# Fitting a minibinder to a rhodanese domain-containing protein

The starting design is a 94-residue minibinder that rests mainly its second helix against a rhodanese domain-containing protein from Sar. Every structure and outcome here is computed, with no binding measurements behind it.

Target: MSTVSETQAKLNGVVESLGTAKFDLGDCTVSVAAVLATPDAYVLLDARSAEEMNVSMIPGAITKAEFDASPEKYADRAVVAYCTVGYISGACTRELRNRGHANVKNLGDEALLGYTLAQTSAGVAKPLAKADGTATNEVHTFMPDLAPLAGEGMVGKAFADPGAVLEAANASIKERLGV

Starting design: MTKRRELVDFLEKIIEEILKDAGEETAEEVIFFVRMLFARILLKESVSDEELDELREIIIKKIRERYPKVSEEAIEILRKNWEEIKKLVKEVKQ

Structure prediction before any mutation:
Amino acid sequence: MSTVSETQAKLNGVVESLGTAKFDLGDCTVSVAAVLATPDAYVLLDARSAEEMNVSMIPGAITKAEFDASPEKYADRAVVAYCTVGYISGACTRELRNRGHANVKNLGDEALLGYTLAQTSAGVAKPLAKADGTATNEVHTFMPDLAPLAGEGMVGKAFADPGAVLEAANASIKERLGV
Amino acid sequence: MTKRRELVDFLEKIIEEILKDAGEETAEEVIFFVRMLFARILLKESVSDEELDELREIIIKKIRERYPKVSEEAIEILRKNWEEIKKLVKEVKQ
């Protein structure tokens, strides 16, 4: 019980340290609780790399490529982007909103790991899905340090060199957003 | 302002000062690298002074690799402030 609160605080601290505030998404976030309470109200957009998505995705999520191919399909929907902890998807959200997609928001409460933490805390042992639709407790945590924060019973996978991956991603974000 | 935000802001100021003193307008790559290192260090159950001192050297190595013309006088700014950085880390972890 206090362990879940301590885990959530550690997740929040990681995002705070990475500086997601520079995207200033304000009221353009949707909580994990809202997504779980009314899942049919939202289309989840996985903003992660193929390597990350190949481990598992939130059930029913679409990819950035699927959104980009036909954004008009989703124009009447609340689209909620997520990545591991919300940094990359915050950039994705800003980028898509700059292009005029006002219906795109970011998943709050530390995104994918906040989702798995909330689901496992509620007793859901396999909260994610593989590409074939099979329920799984496997999650890509980007770096191994985050695996303990994904929730009890989750099995983490991570990049071998997460620092290099994140530096490259941040450089790409800076170029695309002009920051 | 949280103690974590205070630590991160202080680190950013120091890196900016080092690179401004070296004639660089932006420290963004190094600041992001440092933010990631401290995000990871703060997740550990405990961190020794030796581990923190090793972290300082990793940061210095990154600065020298990215900005090879940076002076040793500029690098010394990080060393002069390192005890305060360690104090802030310990306060965040309390």

Binder helix 1 lies against target Gly13, Glu16 and Ser17. Helix 2 runs from target Lys174, past Leu18, Tyr87 and Leu166, to Val14 and Asp145. Helix 3 adds a salt bridge to target Glu167. Each step alters the binder and is compared with the working design, the best so far.

## Helix 2 and the surrounding positions

Step 1. What does F32Y do where binder Phe32 packs against target Leu18, Tyr87, Leu166 and Asn170?

Result: It scores below the working design. Tyr32 hydrogen-bonds to target Lys22 but keeps only Asn170 of the old partners. The hydroxyl probably suits this largely nonpolar patch poorly.

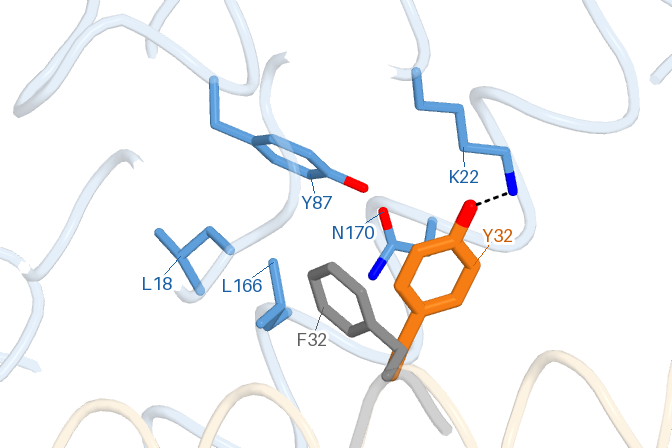
F32Y (old side chain gray, new orange) beside target Leu18, Lys22, Tyr87, Leu166 and Asn170 (blue). Here and below, any dashes link polar atoms that lie close in one sampled model; the text goes by what most predictions agree on, which may be fewer bonds.

Step 2. How do R5E and R40Y fare together? Binder Arg5 forms a salt bridge with target Glu16, while Arg40 forms one with Asp145 and packs on Met143.

Result: The pair scores far below the working design, with no reliable placement. Both replacements remove a positive charge facing an acid, so either could be responsible.

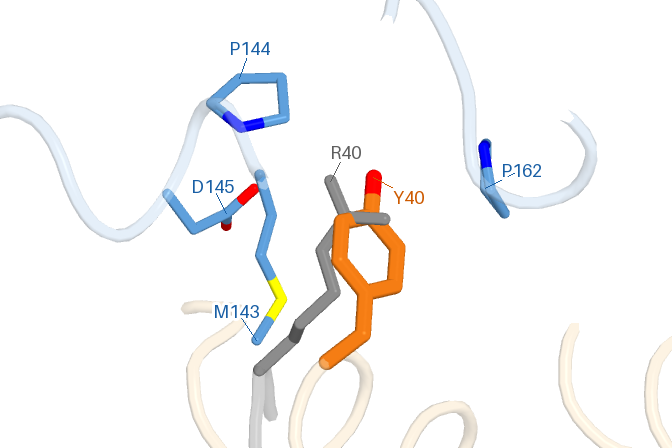
R40Y with target Met143, Pro144, Asp145 and Pro162.

Step 3. What happens when F32M puts a flexible chain in place of the ring contacting target Leu18, Tyr87, Leu166 and Asn170?

Result: It is predicted to be harmless, scoring about the same, and Phe32 stays. Met32 keeps all those partners except Leu18, suggesting that nonpolar bulk matters more than aromaticity.

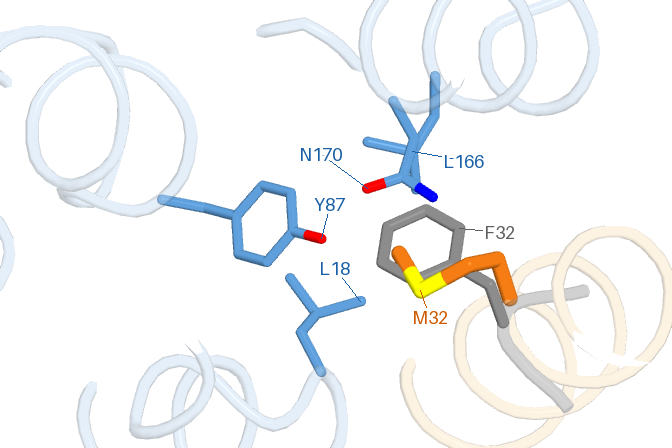
F32M with target Leu18, Tyr87, Leu166 and Asn170.

Step 4. Does E16R matter, given that the binder's own Glu16, in helix 1, has no stable target contact?

Result: The variant scores above the working design and replaces it. Arg16 has no stable partner either, though binder Leu43 now reaches target Leu146. The contacts offer no clear explanation.

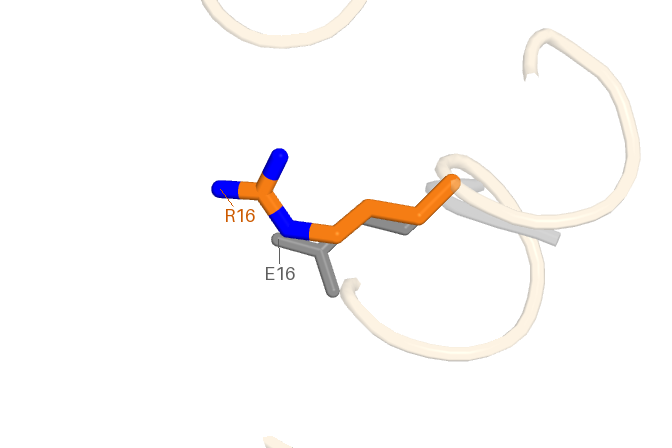
E16R, with no target residue near enough to draw.

Step 5. What follows from L43V, which shortens the binder side chain lying against target Val14, Asp145 and Leu146?

Result: The variant is less likely to bind, by the model. Val43 gains target Leu149 but loses Val14, so it may be too short to span the site. Leu43 stays.

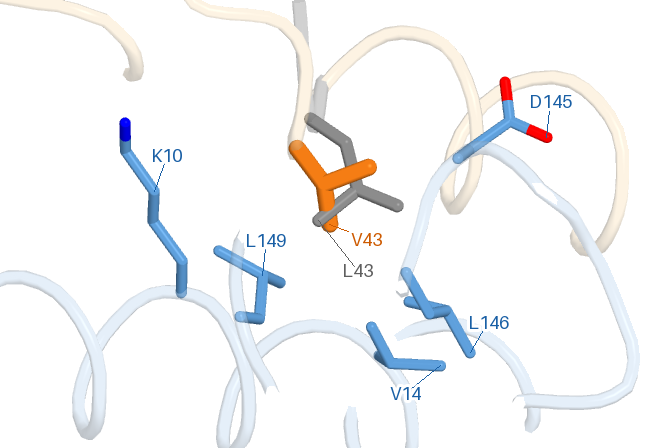
L43V with target Lys10, Val14, Asp145, Leu146 and Leu149.

Step 6. What about R35N with R66H? Binder Arg35 hydrogen-bonds to the backbone of target Ser17 and Leu18, while Arg66, in helix 3, has no lasting target contact.

Result: The pair is predicted to be helpful and joins E16R in the working design. Asn35 only grazes Ser17, His66 has no regular partner, and binder Arg5 gains a hydrogen bond to the target Glu16 backbone. Arg35's bonds seem dispensable, but neither replacement can be credited alone.

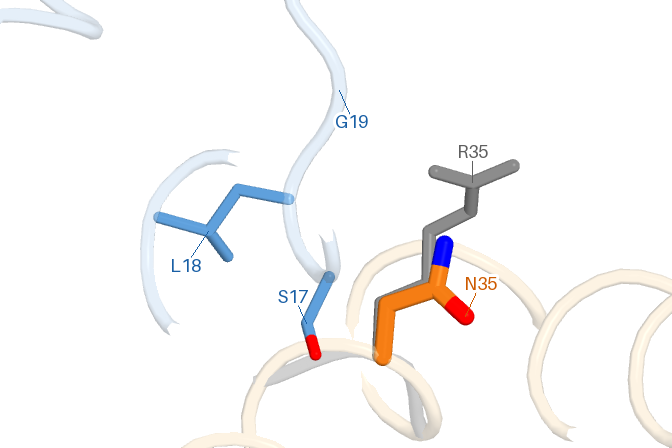
R35N with target Ser17, Leu18 and Gly19.

## Around target Glu167, Lys174 and Asp145

Step 7. What does K62L do in helix 3, where binder Lys62 forms a salt bridge with target Glu167?

Result: It is predicted to be very harmful. Leu62 makes no consistent contact, binder Glu29 now sits near Glu167, and some distant contacts disappear. The lysine probably offsets negative charge between the two acids.

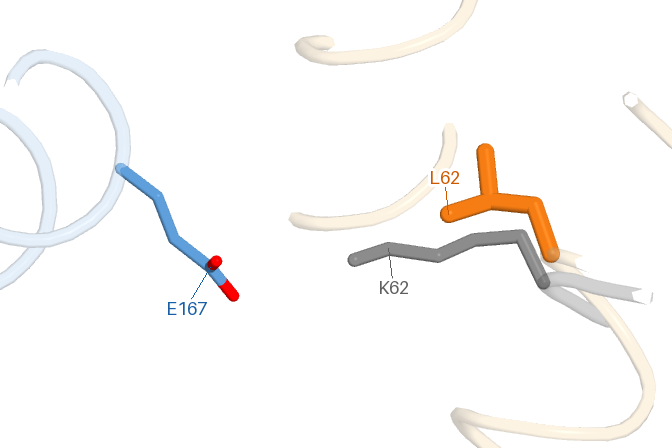
K62L with target Glu167.

Step 8. How do E28Y and L43M combine? Binder Glu28 pairs with target Lys174, and Leu43 now packs against Lys10, Val14, Asp145 and Leu146.

Result: The variant is far less likely to bind, by the model, and its position is uncertain. Losing the charge pair, reshaping the packing, or both could be the cause.

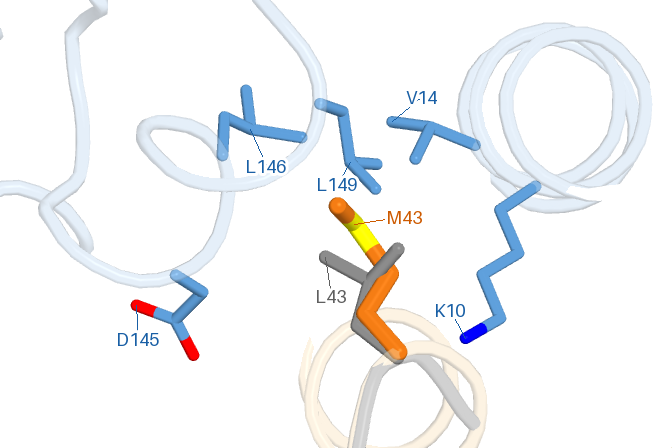
L43M, overlaid on the earlier design's pose, with target Lys10, Val14, Asp145, Leu146 and Leu149.

Step 9. What is the effect of F33P within helix 2, where binder Phe33 only brushes target Glu167?

Result: It scores far below the working design. Pro33 lightly touches target Leu166, Ala169 and Asn170, and the binder shifts, losing the Glu28 bridge to Lys174 and Phe32's packing on Leu166. Proline lacks a backbone NH and probably distorts the helix.

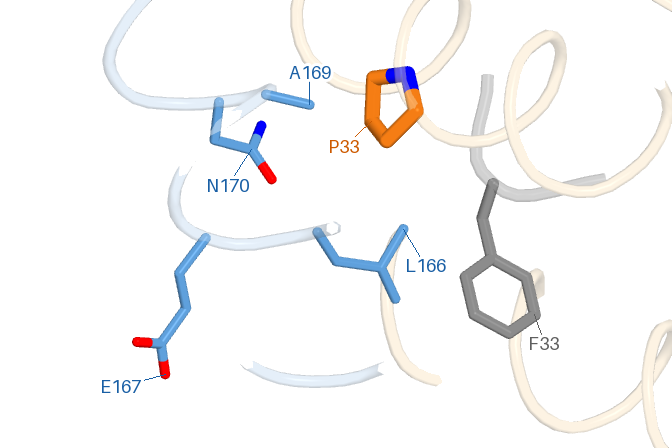
F33P with target Leu166, Glu167, Ala169 and Asn170.

Step 10. What do R40K and L43R do together? Binder Arg40 contacts target Met143 and Asp145, beside Leu43 on Lys10, Val14, Asp145 and Leu146.

Result: They are predicted to be very harmful, leaving no dependable pose. Lysine may pair less well with Asp145, or Arg43 may bring charge too close to nonpolar residues and target Lys10.

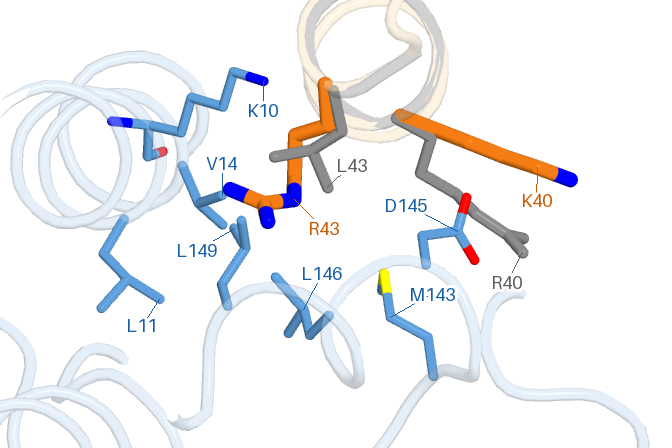
L43R and R40K, overlaid on the earlier design's pose, with target Lys10, Leu11, Val14, Met143, Asp145, Leu146 and Leu149.

Step 11. How does E25L fare in helix 2, where binder Glu25 makes only glancing contact with target Lys174?

Result: It scores below the working design. Leu25 packs on target Ala171 and Lys174, but binder Arg16 approaches the like-charged target Lys22 and Leu43 loses Leu146. The new packing may not repay the loss of an acid near Lys174.

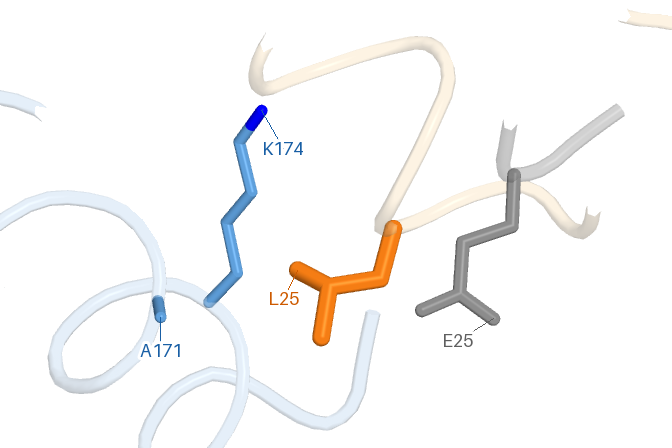
E25L with target Ala171 and Lys174.

## The contact faces of helices 1 and 2

Step 12. What comes of R4Q with R40E? Binder Arg4 packs and hydrogen-bonds around target Gly13 and Ser17 and forms a salt bridge with Glu16; Arg40 contacts Met143 and Asp145.

Result: By the model, binding is far less likely, and no trustworthy pose emerges. Neither salt bridge can form, and Glu40 could repel Asp145, though the two effects cannot be separated.

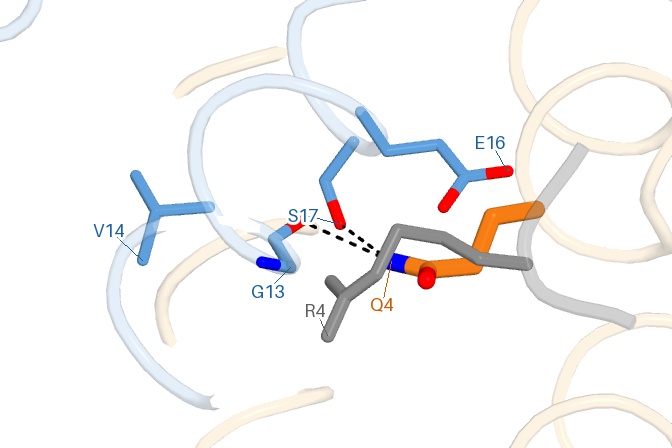
R4Q with target Gly13, Val14, Glu16 and Ser17.

Step 13. What happens when L43Y brings a ring to binder Leu43's site against target Lys10, Val14, Asp145 and Leu146?

Result: The replacement is predicted to be very harmful, with no clear docking position. Together with the valine result, this suggests a site sized for leucine, where tyrosine is too bulky or polar.

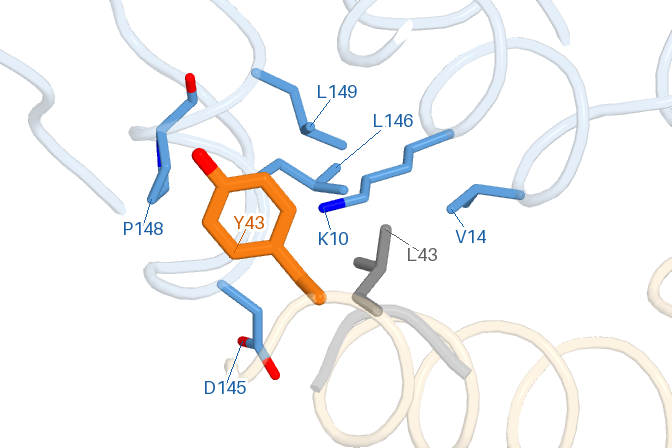
L43Y with target Lys10, Val14, Asp145, Leu146, Pro148 and Leu149.

Step 14. What does E28Y do alone, at the binder position that forms a salt bridge with target Lys174?

Result: It scores far below the working design. Tyr28 hydrogen-bonds to target Lys22 and Asn170 and packs on Lys174, but these apparently cannot replace the charge pair. This could account for step 8, leaving L43M's own effect unknown.

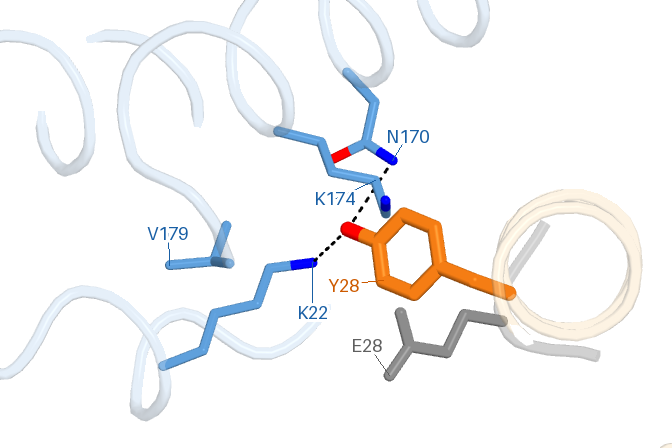
E28Y with target Lys22, Asn170, Lys174 and Val179.

Step 15. How do R4F and F33A fare? Binder Arg4 engages target Gly13, Glu16 and Ser17, while Phe33 just skims Glu167.

Result: The pair is predicted to be very harmful, and the binder cannot be placed with confidence. Phenylalanine cannot supply Arg4's polar bonds, although losing the ring at 33 may also matter.

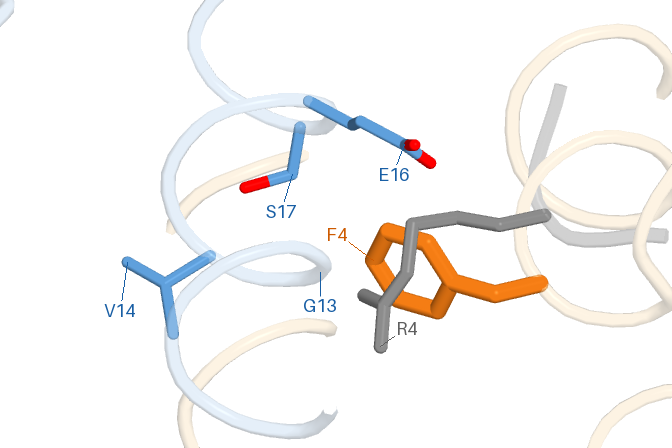
R4F with target Gly13, Val14, Glu16 and Ser17.

Step 16. What about F32E with F33Y? Binder Phe32 covers target Leu18, Tyr87, Leu166 and Asn170, and Phe33 lightly touches Glu167.

Result: The variant scores far below the working design. Glu32 bonds to target Asn170 and Lys174 but leaves the nonpolar patch, while Tyr33 packs on Gly163. Uncovering the patch is a plausible cause, as in step 1, but Tyr33 may contribute.

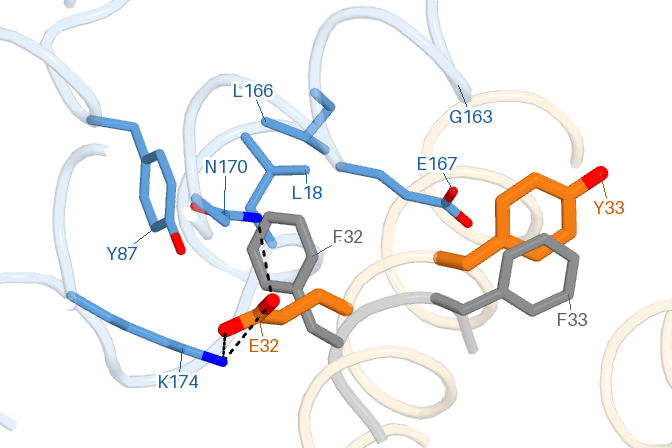
F32E and F33Y with target Leu18, Tyr87, Gly163, Leu166, Glu167, Asn170 and Lys174.

## What the target asks of a binder

The best design comes from step 6 and carries E16R, R35N and R66H. It scores far above the start, with a confidently predicted interface.

Final design: MTKRRELVDFLEKIIREILKDAGEETAEEVIFFVNMLFARILLKESVSDEELDELREIIIKKIREHYPKVSEEAIEILRKNWEEIKKLVKEVKQ

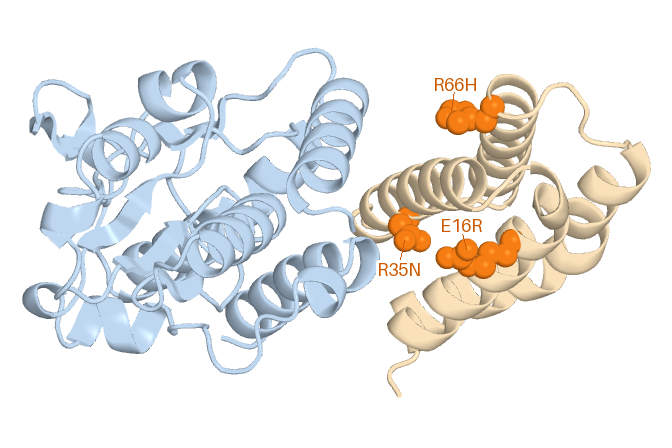
The final complex, with the target pale blue, the binder pale orange and the changed side chains as orange spheres.

The predictions favor a nonpolar center: phenylalanine or methionine at binder position 32 against target Tyr87 and Leu166, and leucine at 43 against Val14 and Leu146. Between them, binder Met36 packs on target Gly163, Leu166 and Glu167, though it is untested.

Around that center they favor complementary charges, most clearly binder Glu28 for target Lys174 and Lys62 for Glu167. Binder Arg4 and Arg5 at target Glu16, and Arg40 at Asp145, also look worth keeping, although they change only in paired replacements.

The predictions argue against polar groups at 32, valine or tyrosine at 43, leucine at 25, proline at 33, and trading a salt bridge for an uncharged side chain, even one that makes new contacts.